The starting design is an 84-residue helical minibinder that lays its second and third helices against a YbjN domain-containing protein from Nitrospira sp. All structures and outcomes here come from a computational model and have not been checked by measurement.

Target sequence: MSTFSTSTTSLYDTTIQALMVAGYKFRTTDDLSIIQLGFSLGNGTYQMFVKIREDQRQVLLFGYMESKVPADKRSKVADALTRANYGVLIGNFELDMDGGELRYKTSVDVDGGQLTPKMVQNLIALNLGTLNRHTPAILSVVYGDIDPQVAIQRVEG

Starting binder sequence: GKEELKKRVKILLEIADEYMKILKEFRREGKDPERVEFLLNFLQNMKEDLEDMLKEDEYPKRLIQTFGKFLIQIKEEIEEIKNQ

A model of the two together, with the target as the first chain:
């Protein structure tokens, strides 16, 4: 399939191209290194923020759990996320211990190379797929009092 | 300002419509069918985004500039297909 290609295309342009090829709905502003998307998947609803750092040639993708982790559950959720992170191949879970926001981060540094729309699509799918797959385990720790090790073993087998 | 960006969005919509008409003719002729379907889908998604800008009366300048660049590239694709 022919796609637009130049060696000087901005990361923003390439990212927008990827979103349009995939048919994703997104919002952006003039203040502008951040693109926002929403996703409803099998295990939850997620917001994604894509941050474009043009000068550093970096794209960062943050998929967020809809609900914050309650303060009294954050230590156990951190235990679970540390176990999950040891098993994932690309990206990692992050938990704001002070605010309870839980997110999955994927990113790429393309300095000296070129970003393609397919790379962006793959990073989005991997991010949300990993987050969606782990959501039941995370919720079981928060609301079901399931031991973090047991919860992650159920997801990862 | 806002009125200038609105005018540009309307122009981009007209161009997108024109390119879609040309590509639909290529489709009827069986020219480069995989590329033609890709470009038609891309333009349809762009039109929806441009129409949403008009509906919401919000005009993100950088995105509008990016769409302008995409239409320039699509014109080059159309000329390539025409010369096959």

The binder's Phe38, Phe42, Met46, Leu63, Phe67 and Phe70 form a hydrophobic face. It covers the target's N-terminal loop around Phe4, the helix bearing Ile16, Gln17, Met20 and Val21, and the loop at Phe26. Around the edge, binder Thr66 and Lys69 engage target Asp13, and binder Arg62 pairs with target Glu54. Each round edits the best design so far, called the parent.

Round 1 applies Arg62→Lys, and predicted binding is maintained. At the start of helix 3, arginine touches the target's Tyr12 and Leu32, makes a backbone hydrogen bond to Asp30 and forms the Glu54 salt bridge. Lysine keeps only Tyr12, and binder Phe38 and Leu39 lose touch with target Met1 and Phe4, respectively. The salt bridge appears dispensable, but the parent stays.

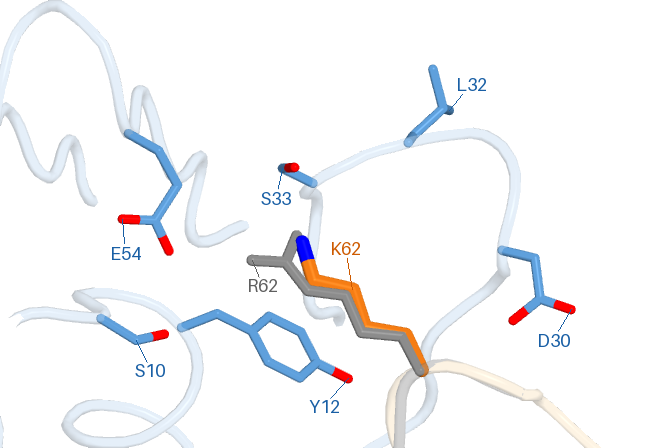
Arg62→Lys near target Tyr12, Asp30, Leu32 and Glu54, with the old side chain gray, the new one orange and target residues blue. Throughout, dashed lines are the polar contacts of just the one model drawn; the text counts only contacts that most of the models share.

In round 2, Phe38→Tyr + Leu63→Ile is expected to give the target a looser partner. On helix 2, Phe38 lies against target Met1, Thr3 and Val21, whereas tyrosine meets Phe4 and Val21. On helix 3, isoleucine retains target Ile16 and Phe26 but gives up Thr28. Either the added hydroxyl or the altered branching could spoil a close fit.

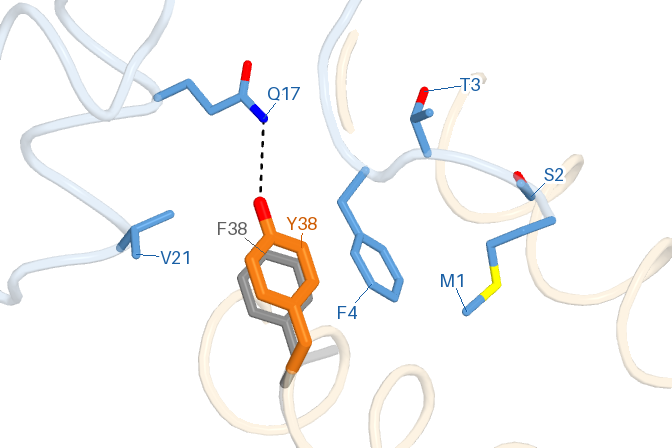
Phe38→Tyr beside target Met1, Thr3, Phe4 and Val21.

Round 3, Leu39→Arg + Thr66→Gln, likely makes a far looser binder than the parent. Leu39 had rested against target Phe4, while Thr66 hydrogen-bonded to Asp13 and touched Ile16. The model cannot place the variant reliably, so its contacts are unknown. A charge beside Phe4 and a longer side chain in threonine's space are both plausible causes.

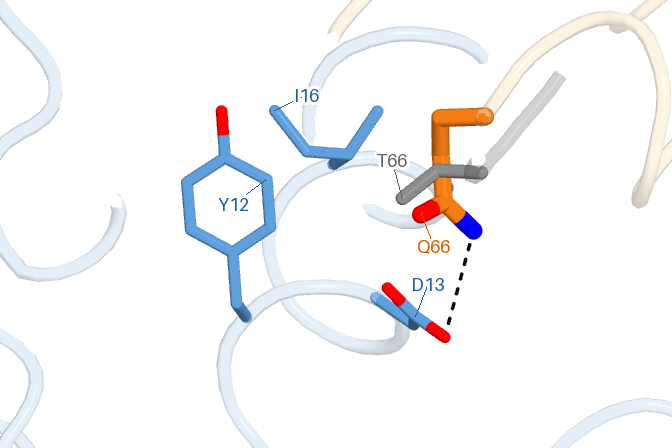
Thr66→Gln with target Tyr12, Asp13 and Ile16.

With Glu34→Asn + Phe42→Trp in round 4, the modelled binder holds the target more loosely. Both sit on helix 2. Asparagine drops glutamate's contact with target Met1, and tryptophan keeps Gln17, Met20 and Val21 but loses Phe4. Binder Leu39 and Gln73 also leave Phe4, and Phe38 leaves Met1. A new hydrogen bond from binder Asn41 to the target's Val21 backbone apparently cannot offset this retreat from the N-terminal loop.

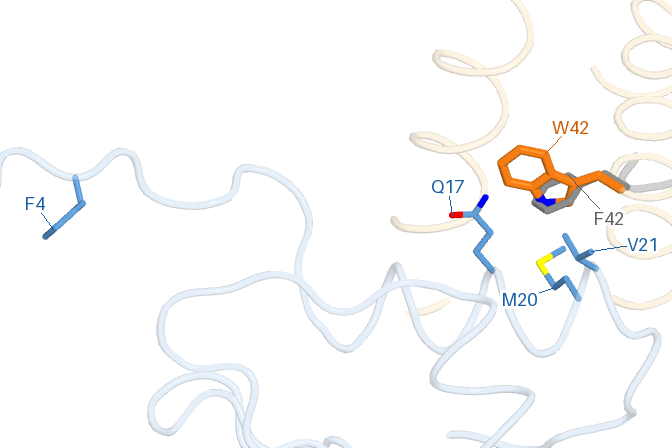
Phe42→Trp among target Phe4, Gln17, Met20 and Val21.

Round 5, Glu58→Gln, makes the predicted interaction neither stronger nor weaker. This binder loop residue only grazes target Arg27 as glutamate and has no lasting partner as glutamine. Its charge seems to matter little, and the parent is unchanged.

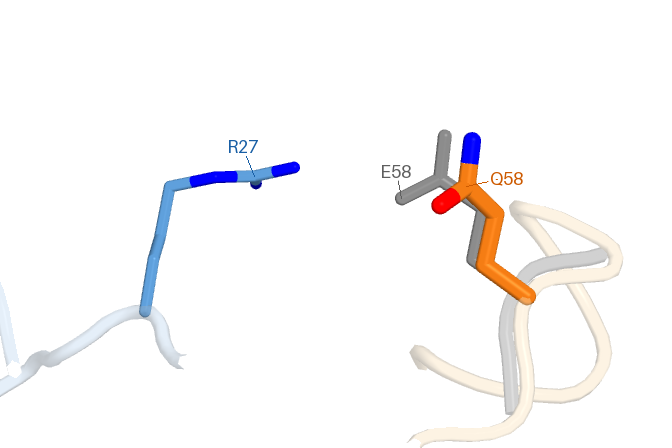
Glu58→Gln near target Arg27.

In round 6, modelling suggests that upon Leu63→Phe + Phe70→Ala the binder loses much of its affinity. In the parent, these helix 3 residues flank target Ile16, with Leu63 also reaching Phe26 and Thr28, and Phe70 reaching Phe4 and Gln17. No dependable bound arrangement emerges for the variant. Crowding at 63, a hollow at 70, or both may be responsible.

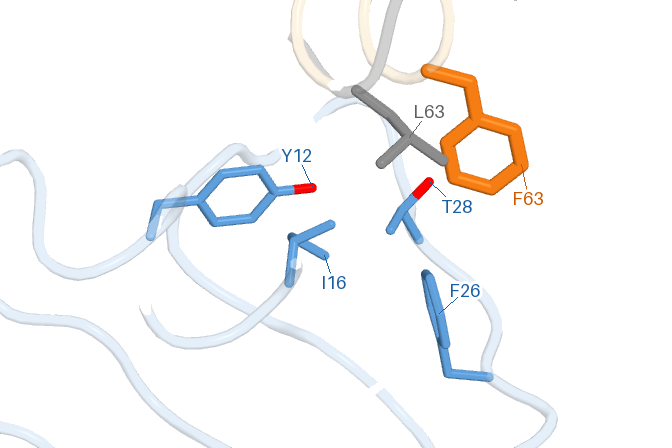
Leu63→Phe with target Tyr12, Ile16, Phe26 and Thr28.

Round 7 applies Ala16→Val, and binding is presumably enhanced. This position is on the binder's first helix, and neither residue keeps contact with the target, so the interface offers no explanation. The larger side chain might steady the binder's own fold. The variant becomes the parent.

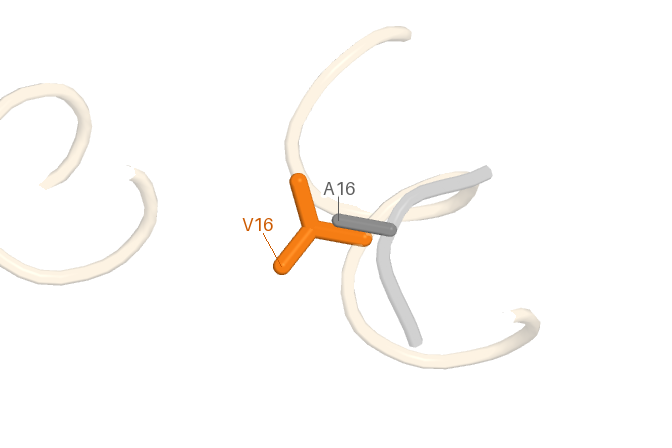
Ala16→Val in the binder, with no target residue close enough to draw.

If Leu63→Ala is introduced, as in round 8, the target is predicted to find a far looser partner. Leucine spans target Ile16 and Phe26, while alanine keeps Phe26, loses Ile16 and gains a backbone hydrogen bond to Tyr12. Other contacts appear, including binder Phe67 with target Phe26, without rescuing the design. This single edit suggests that leucine's bulk fills a hydrophobic space that a methyl group cannot.

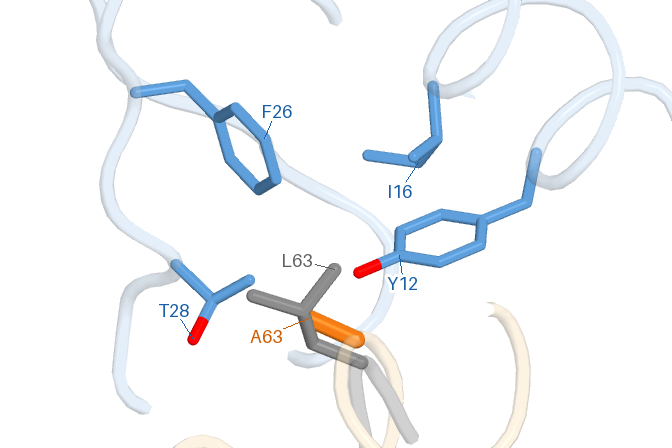
Leu63→Ala beside target Tyr12, Ile16, Phe26 and Thr28.

Round 9, Phe38→Arg + Glu48→Leu, likely makes a looser binder. The parent's Phe38 covers target Met1, Thr3, Phe4 and Val21, of which arginine retains only Met1. Binder Phe70 also loses Phe4. Farther along helix 2, Glu48 merely brushed target Lys25, and leucine finds no partner. The lost ring is the more obvious suspect, though the edits are not separated.

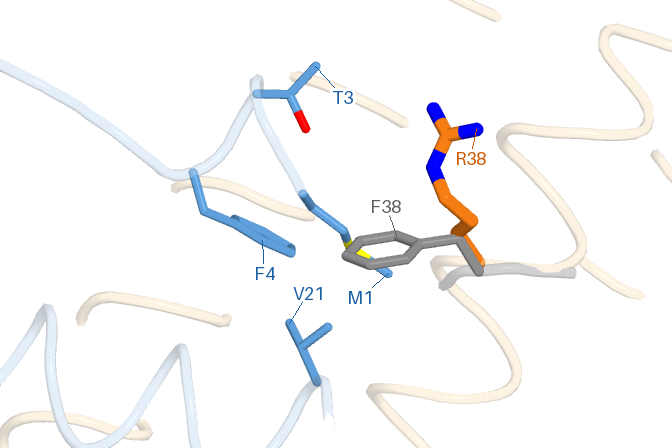
Phe38→Arg with target Met1, Thr3, Phe4 and Val21.

Once Asp49→Ile + Gln73→Gly is in place in round 10, the binder is computed to grip the target more tightly. On helix 2, Asp49's salt bridge to target Lys25 gives way to a hydrophobic contact with Phe26. On helix 3, Gln73 had met target Phe4 and Thr6, while glycine only skims Phe4 and Ser5. Binder Arg35 now reaches target Met1, and Asn45 and Phe70 settle against Met20. Isoleucine may extend the nonpolar face, and glycine may make room for the target's loop. Neither can be credited alone, and both pass into the new parent.

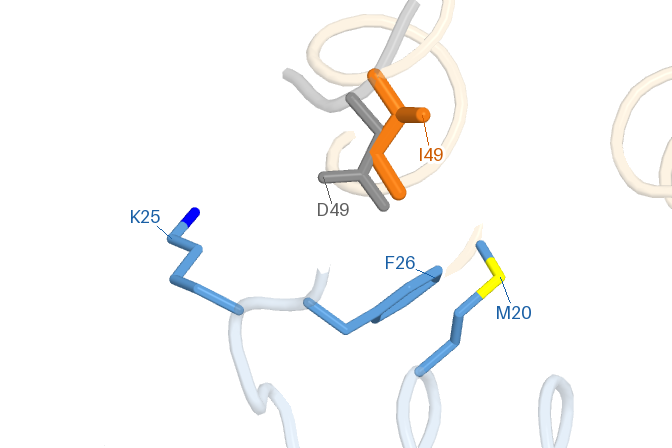
Asp49→Ile beside target Met20, Lys25 and Phe26.

Round 11, Arg62→Phe, leaves the predicted interaction about as strong as the parent's. The ring keeps target Tyr12 and trades the Glu54 salt bridge for contact with Asp30 and Leu32, while binder Phe70 gains target Asp13. Arginine, lysine and phenylalanine all touch Tyr12, so that contact may matter more than charge. Arg62 stays.

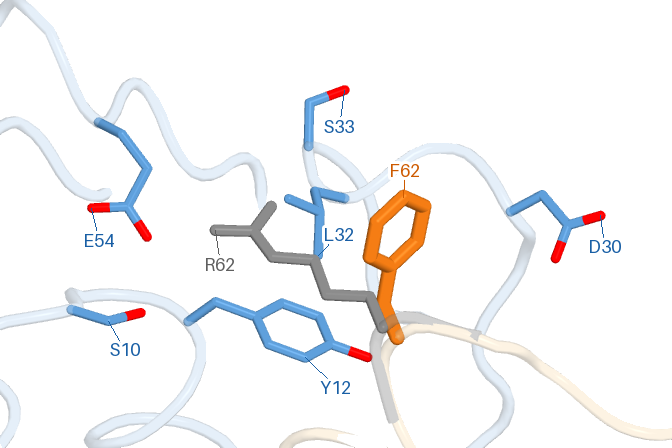
Arg62→Phe among target Tyr12, Asp30, Leu32 and Glu54.

For round 12, the model suggests that Phe38→Gln costs the binder affinity. Phenylalanine here covers the target from Met1 through Phe4, along with Val21, but glutamine only brushes Met1 and Thr3. Binder Arg35 loses target Met1, and Lys61 loses its backbone hydrogen bond to target Asp30. With the position tested alone, the likely lesson is that a broad, nonpolar ring supports this loop better than a flexible amide.

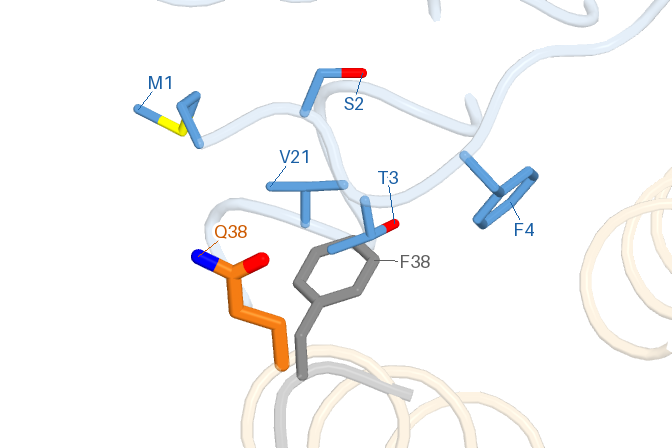
Phe38→Gln with target Met1, Ser2, Thr3, Phe4 and Val21.

With Glu77→Gln applied in round 13, binding is presumably reduced. Both side chains touch target Phe4 from late in helix 3. Elsewhere, binder Leu63 gains target Thr28 and the Lys61 bond to target Asp30 disappears. The local contacts do not account for the result, although the negative charge may matter.

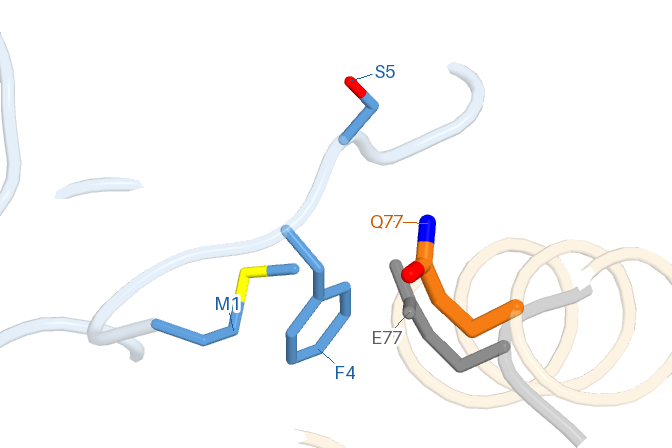
Glu77→Gln near target Met1, Phe4 and Ser5.

Round 14, Phe38→Val + Glu77→Gln, is predicted to offer the target a looser partner. Valine retains only Phe4 from the ring's wide footprint, and Gln77 slips from Phe4 to a glancing contact with Thr3. Binder Arg35 leaves target Met1, while binder Glu56 gains a salt bridge to target Arg27. Valine looks too small, but Glu77→Gln is unfavorable by itself, so valine's share is uncertain.

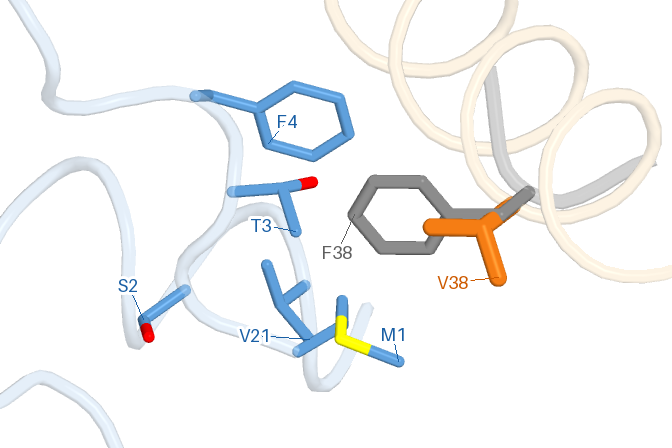
Phe38→Val with target Met1, Ser2, Thr3, Phe4 and Val21.

In round 15, Phe70→Leu likely makes the binder far looser than the parent. Phenylalanine links target Phe4 with Ile16, Gln17 and Met20. Leucine keeps Phe4 and Gln17 but misses Ile16 and Met20, and binder Phe38 loses target Thr3. Hydrophobicity alone seems insufficient, and the ring's reach is probably needed to span the target's loop and helix.

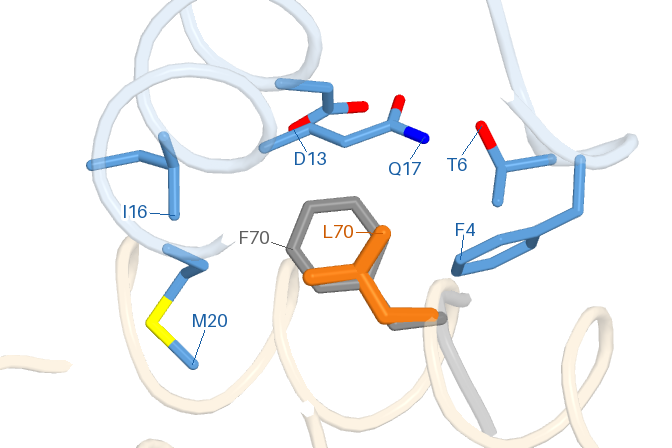
Phe70→Leu among target Phe4, Ile16, Gln17 and Met20.

With Glu14→Lys in round 16, the modelled binder holds the target much as before. Neither side chain on helix 1 engages the target, which fits the tolerance for a reversed charge. Binder Leu63 picks up target Thr28 and Glu77 picks up Met1, with no clear benefit. Glu14 is retained.

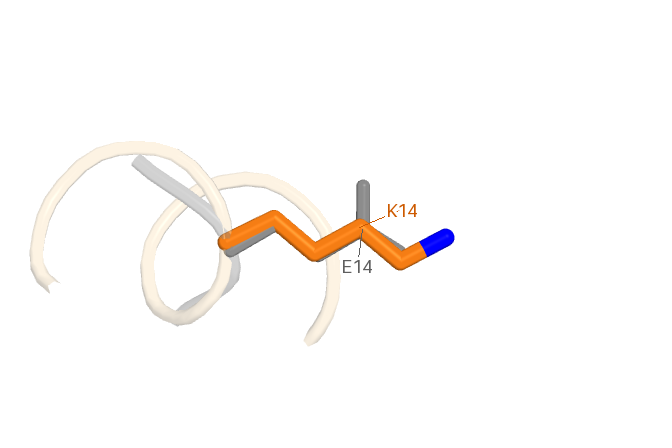
Glu14→Lys in the binder, with no target residue near enough to show.

Round 17, Ile74→Met, makes the predicted interaction weaker. Both residues meet target Phe4 from helix 3. Binder Phe70 gains target Asp13, but Phe38 loses Met1 and Lys61 loses its bond to Asp30. A compact, branched side chain may seat Phe4 better than flexible methionine, though the shared contact leaves this unsettled.

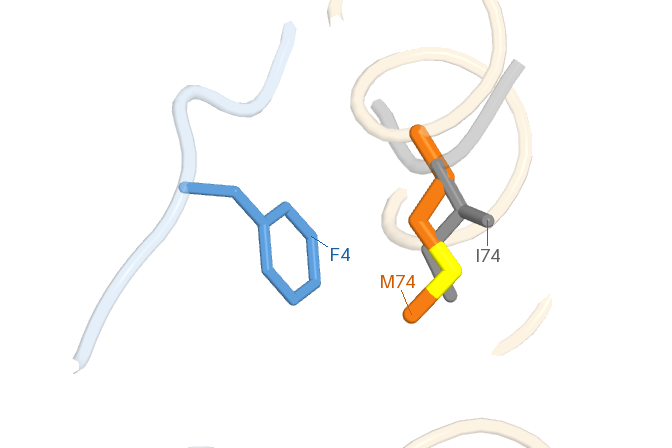
Ile74→Met against target Phe4.

The best design overall is the parent from round 10, carrying Ala16→Val + Asp49→Ile + Gln73→Gly. It is predicted to bind far better than the start, with a confidently modelled interface.

Final binder sequence: GKEELKKRVKILLEIVDEYMKILKEFRREGKDPERVEFLLNFLQNMKEILEDMLKEDEYPKRLIQTFGKFLIGIKEEIEEIKNQ

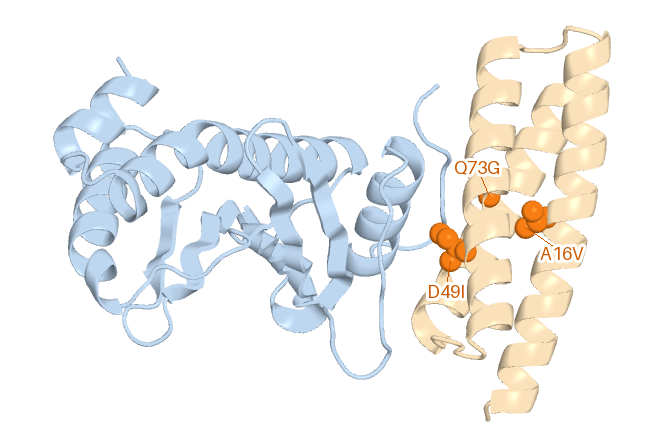
The final complex, with the target pale blue, the binder pale orange and side chains that differ from the start as orange spheres.

The predictions favor a continuous hydrophobic face over the target's Phe4, Ile16, Met20, Val21 and Phe26. The clearest needs on the binder are phenylalanine at 70 to span loop and helix, leucine at 63 between target Ile16 and Phe26, and phenylalanine at 38 over the N-terminus. Binder Ile74 and Glu77 are preferred beside target Phe4. Phe42 and Thr66 are worth keeping, though they were changed only in pairs, and the Met46 and Phe67 contacts with target Met20 remain untested. Val16 is favored away from the interface, as are Ile49 and Gly73 together.

Charge appears negotiable at binder positions 14, 58 and 62, and the salt bridge from 49 can be given up in that favored pair. What the predictions discourage is shrinking the central hydrophobic residues, putting a polar side chain at 38, or pulling away from the target's N-terminal loop.